Target: Beta-lactamase domain protein from a Thermoplasmatota archaeon.

Target sequence: MMKLKILYDNEAEKPLVSSWGFSAFIEGEKENVLFDTGDKGGVLKNNMDEMGIEVDSVDKIVISHEHHDHTGGLFDILDDSMEVYLLKAFSKRFKDKVKRKGQLVEVKDTQDISEDIKTTGKIGSSIVEQSLLLDYKDGYIVLTGCAHPGLSKILKEASRYGDIKGAVGGFHGFDKLVELDDLSIIVPCHCTKYKNKIRNKYPERSMDCYAGLELDLEGE

Starting minibinder sequence: QEFTFEDLINGDDEANEYFSHQLSSRLFKLYGPDAPIDFMFRLDNGEPFSDKQIEVVFEYSKEQGFTFEQAEEIKEQLKKWYYNQ

All structures and substitution effects described here were computed, and none was measured in the laboratory.

## Candidate 1: S24T

Binder residue S24, in helix 2, packed against the target's W20. Its replacement by threonine was predicted to destabilize the complex. T24 kept the packing and added a hydrogen bond to W20, so the contacts did not explain the loss. The starting design was retained.

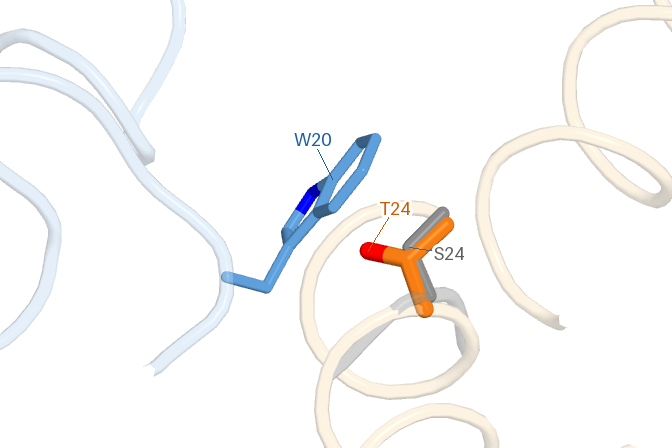
S24T beside target W20, with the old side chain in gray, the new one in orange and target residues in blue. Each close-up shows one of several predicted models, with close polar atoms joined by dashes; the description keeps to bonds found in a majority of the models.

## Candidate 2: P36L

The binder's P36, in helix 3, also rested against target W20. Leucine here was predicted to destabilize the complex severely. No reliable binding geometry emerged, possibly because the longer side chain could not fit where the compact proline ring had been.

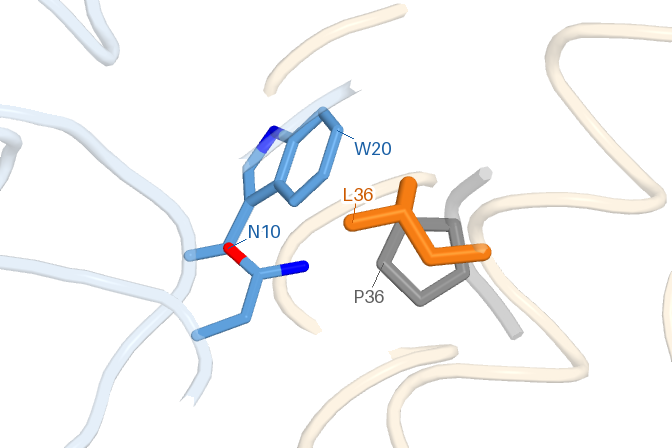
P36L overlaid on the earlier design's pose, with target N10 and W20.

## Candidate 3: I37L

In helix 3, the binder's I37 lay against target W20, C191, T192 and K193. The prediction for its isomer leucine was a large destabilization. L37 reached only W20 and C191, and the backbone hydrogen bond from binder P33 to target N10 disappeared. Isoleucine branches closer to the backbone, a shape that probably suited this surface better.

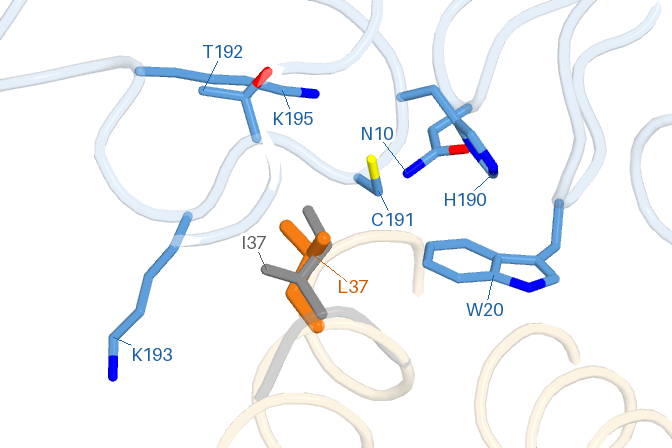
I37L with target N10, W20, H190, C191, T192, K193 and K195.

## Candidate 4: E14A and F28W

Two binder residues in helix 2 changed together. E14 had formed a salt bridge with target R93, and F28 had packed against N10, S18, S19 and W20. The pair was predicted to destabilize the complex greatly, and the binder could not be placed with confidence. The removed charge, the bulkier ring or both could have been responsible.

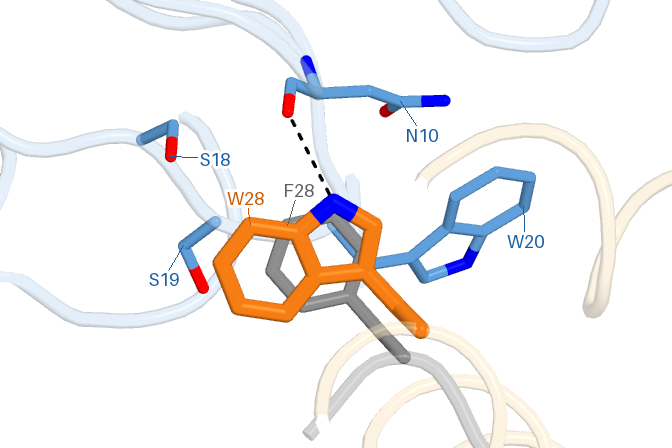
F28W with target N10, S18, S19 and W20.

## Candidate 5: H21N

The binder's H21, in helix 2, hydrogen-bonded to target D39 and packed against D39, H68 and D69. Asparagine was predicted to stabilize the complex, making this candidate the best design so far. N21 hydrogen-bonded to both W20 and D39 and still touched H68, although binder I37 lost contact with W20. A small amide that can both donate and accept hydrogen bonds may have matched this polar site better than a ring.

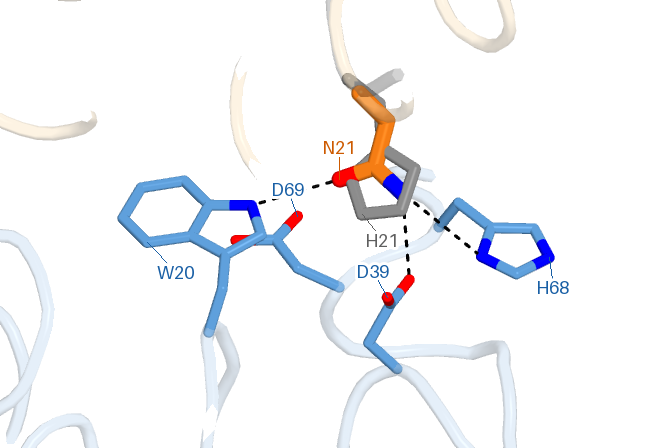
H21N with target W20, D39, H68 and D69.

## Candidate 6: P36I

On the H21N background, isoleucine replaced the binder proline that lay against target W20. A large predicted destabilization followed. As with leucine, no dependable pose was found, suggesting that moving the branch point did not relieve the crowding.

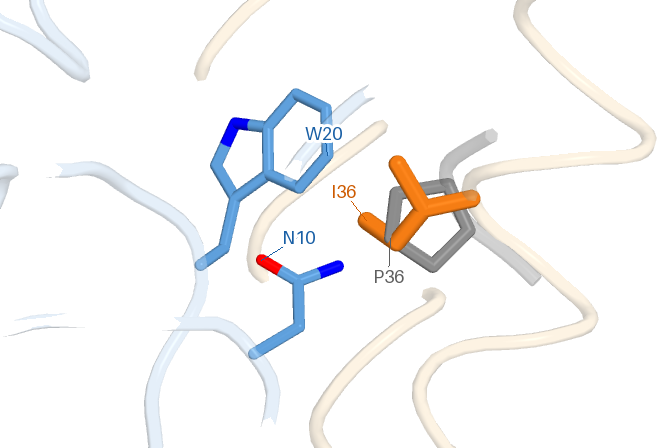
P36I superimposed on the earlier design's pose, with target N10 and W20.

## Candidate 7: D44G

Binder D44, in helix 3, hydrogen-bonded to target H172 and packed against it. With glycine in its place, the complex was predicted to be far less stable. The binding geometry became uncertain. Glycine has no side chain to offer H172 and also tends to loosen helices, and either effect could have contributed.

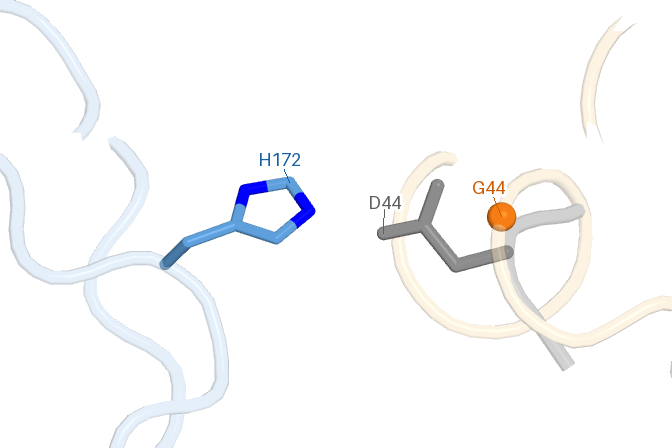
D44G laid onto the earlier design's pose, with target H172.

## Candidate 8: E14L

Binder E14, which packed against target R93 and formed a salt bridge with it, became leucine. Predicted stability was essentially unchanged, and the substitution was not kept. L14 only grazed target E66. The salt bridge therefore appeared dispensable, which cast suspicion on F28W in candidate 4, although alanine at position 14 was never tested alone.

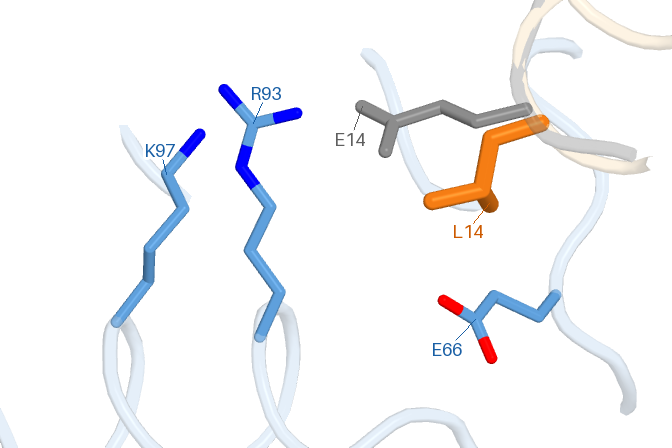
E14L with target E66, R93 and K97.

## Candidate 9: P36D

Aspartate was substituted for the binder's P36, next to target W20. This was predicted to destabilize the complex markedly, leaving no trustworthy pose. Although shorter than leucine, aspartate may still have been too large, and shielding its charge from water beside an aromatic ring would add a further cost.

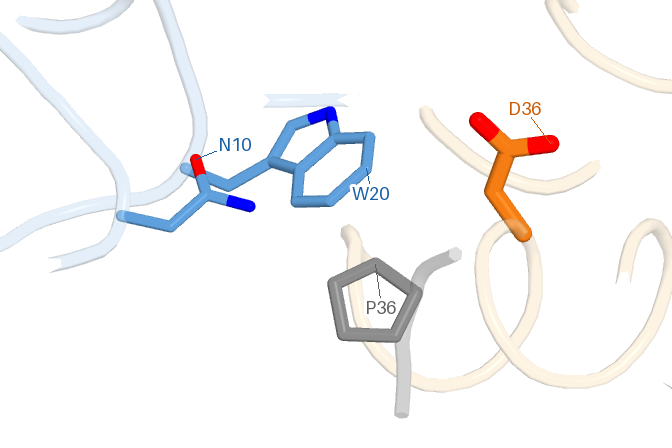
P36D with target N10 and W20.

## Candidate 10: E17R and P36V

Binder E17, in helix 2, packed against target H67 and H68 and hydrogen-bonded to the H68 backbone, with its charge close to the similarly charged D69. P36 contacted W20. Together, the substitutions were predicted to destabilize the complex severely, and no convincing pose was obtained. Arginine might have been expected to complement D69, but its effect could not be separated from that of valine at an already sensitive position.

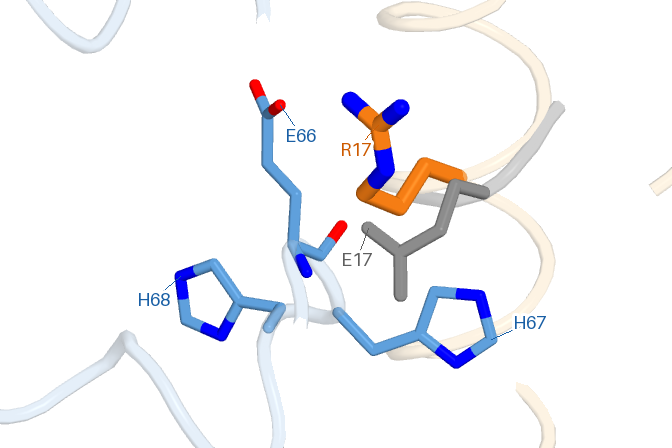
E17R overlaid on the earlier design's pose, with target E66, H67 and H68.

## Candidate 11: P36A

Alanine replaced the binder's P36 against target W20. The change was predicted to leave stability about the same and was not carried forward. A36 preserved the W20 contact, binder I37 regained it, and binder M40 reached target C191. Meanwhile, binder P33 lost its hydrogen bond to N10 and its contact with E11, and binder Q85 separated from target I127. The tolerance of alanine suggested that small size mattered more than the proline ring itself.

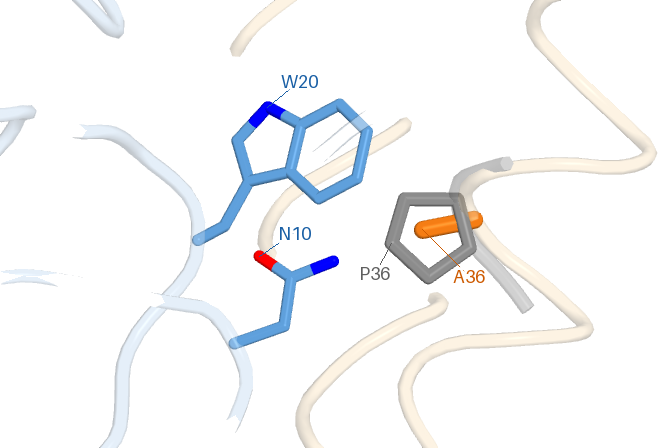
P36A with target N10 and W20.

## Candidate 12: E17D and D44E

One acidic binder side chain was shortened and another lengthened. E17 had contacted target H67 and H68 near D69, while D44 had hydrogen-bonded to and packed against H172. The combination was predicted to stabilize the complex and joined H21N in the best design so far.

D17 kept the H67 contact and the hydrogen bond to the H68 backbone, without the close approach to D69. E44 maintained the hydrogen bond to H172. Elsewhere, binder E14 gained a salt bridge with target K97, and binder F41 packed against H172 and G173. Reduced repulsion and closer packing of helix 3 were both plausible causes, but neither substitution could be credited alone.

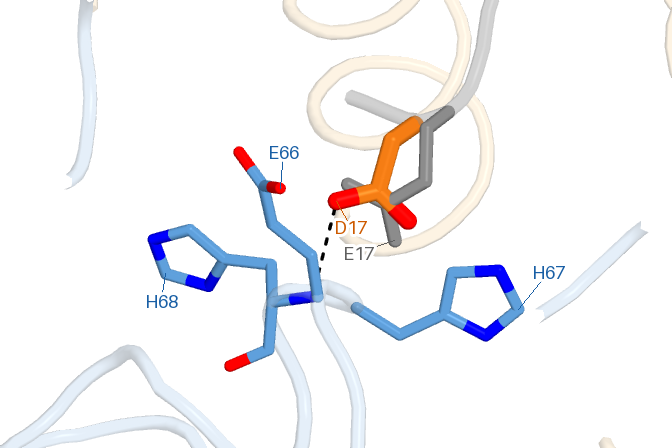
E17D with target E66, H67 and H68.

## Candidate 13: F28H

Histidine replaced the binder's F28, whose ring had packed against target N10, S18, S19 and W20. The substitution was predicted to stabilize the complex and was added to the best design so far. H28 gave up W20 but kept the other contacts and hydrogen-bonded to the N10 backbone, while binder M40 gained contact with C191. A smaller, polar ring probably suited this patch of asparagine and serines better.

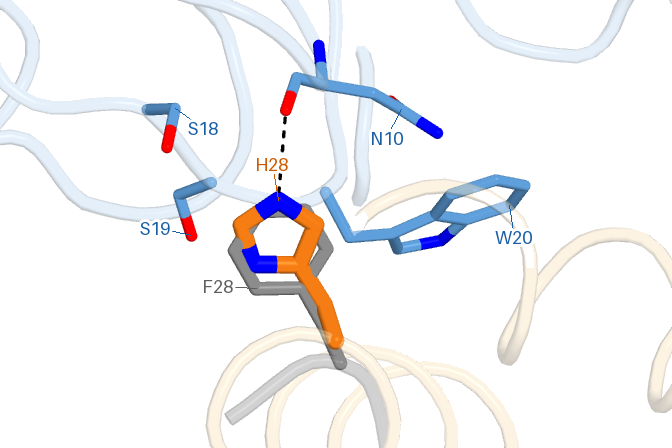
F28H with target N10, S18, S19 and W20.

## Candidate 14: D12E

D12, in a binder loop, formed a salt bridge with target R93. Lengthening it to glutamate had no appreciable predicted effect on stability, and aspartate was retained. E12 made no persistent target contact, and the salt bridge between binder E14 and target K97 was also lost. These charge pairs apparently contributed little, perhaps because water competed for them.

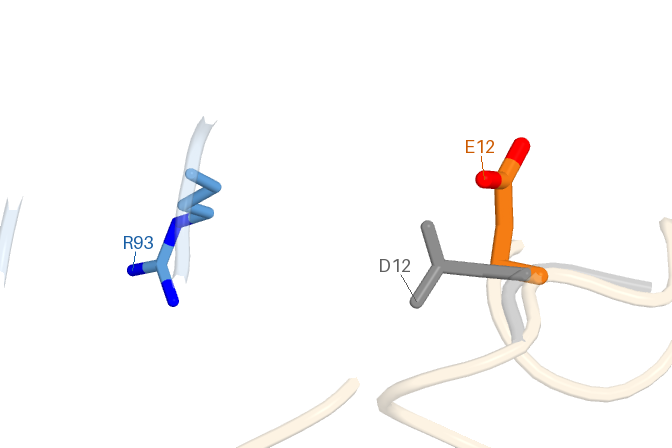
D12E with target R93.

## Candidate 15: P36R

The binder's P36, packed against target W20, was changed to arginine. The complex was predicted to be strongly destabilized, and the substitution was discarded. No reliable pose was found, consistent with a space too confined for a long, charged side chain.

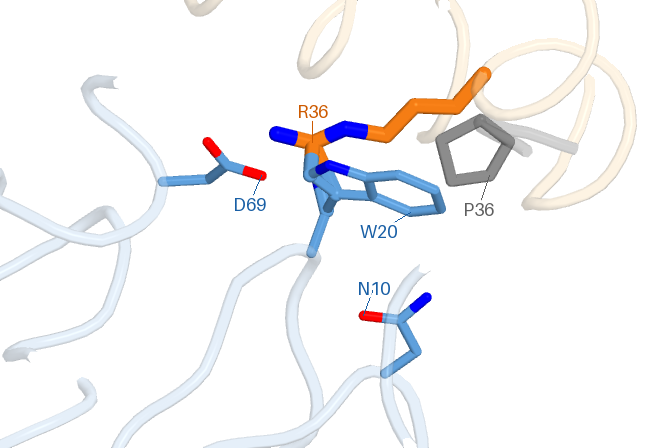
P36R with target N10, W20 and D69.

## Final design and target preferences

The best design overall was candidate 13, carrying E17D, H21N, F28H and D44E. Its interface was modelled with confidence, and the complex was predicted to be far more stable than with the starting design.

Final sequence: QEFTFEDLINGDDEANDYFSNQLSSRLHKLYGPDAPIDFMFRLENGEPFSDKQIEVVFEYSKEQGFTFEQAEEIKEQLKKWYYNQ

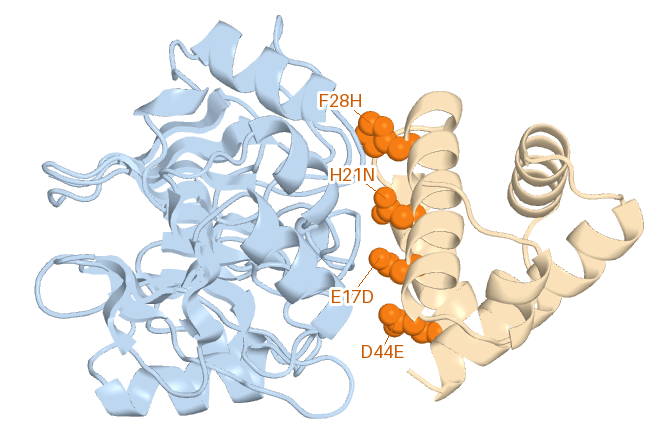
The whole final complex, with the target in pale blue, the binder in pale orange and the side chains that differ from the start as orange spheres.

The predictions favored a close fit around target W20, which was contacted by binder N21, S24, P36 and M40. Position 36 needed a small residue, proline or alanine. Serine was preferred to threonine at 24, and isoleucine to leucine at 37, against target C191 and K193.

Compact polar side chains were favored along helix 2: asparagine at 21, hydrogen-bonding to target W20 (its bond to D39 was absent from the final model), and histidine at 28, bonding to the N10 backbone. Aspartate at 17, beside target H67 and H68, was favored jointly with glutamate at 44, which bonded to H172. The salt bridges from binder positions 12 and 14 to target R93 and K97 appeared less important.

The predictions argued most strongly against larger or charged residues at 36, leucine at 37 and glycine at 44. Tryptophan at 28 and arginine at 17 remained suspect, although each was tested only alongside another substitution.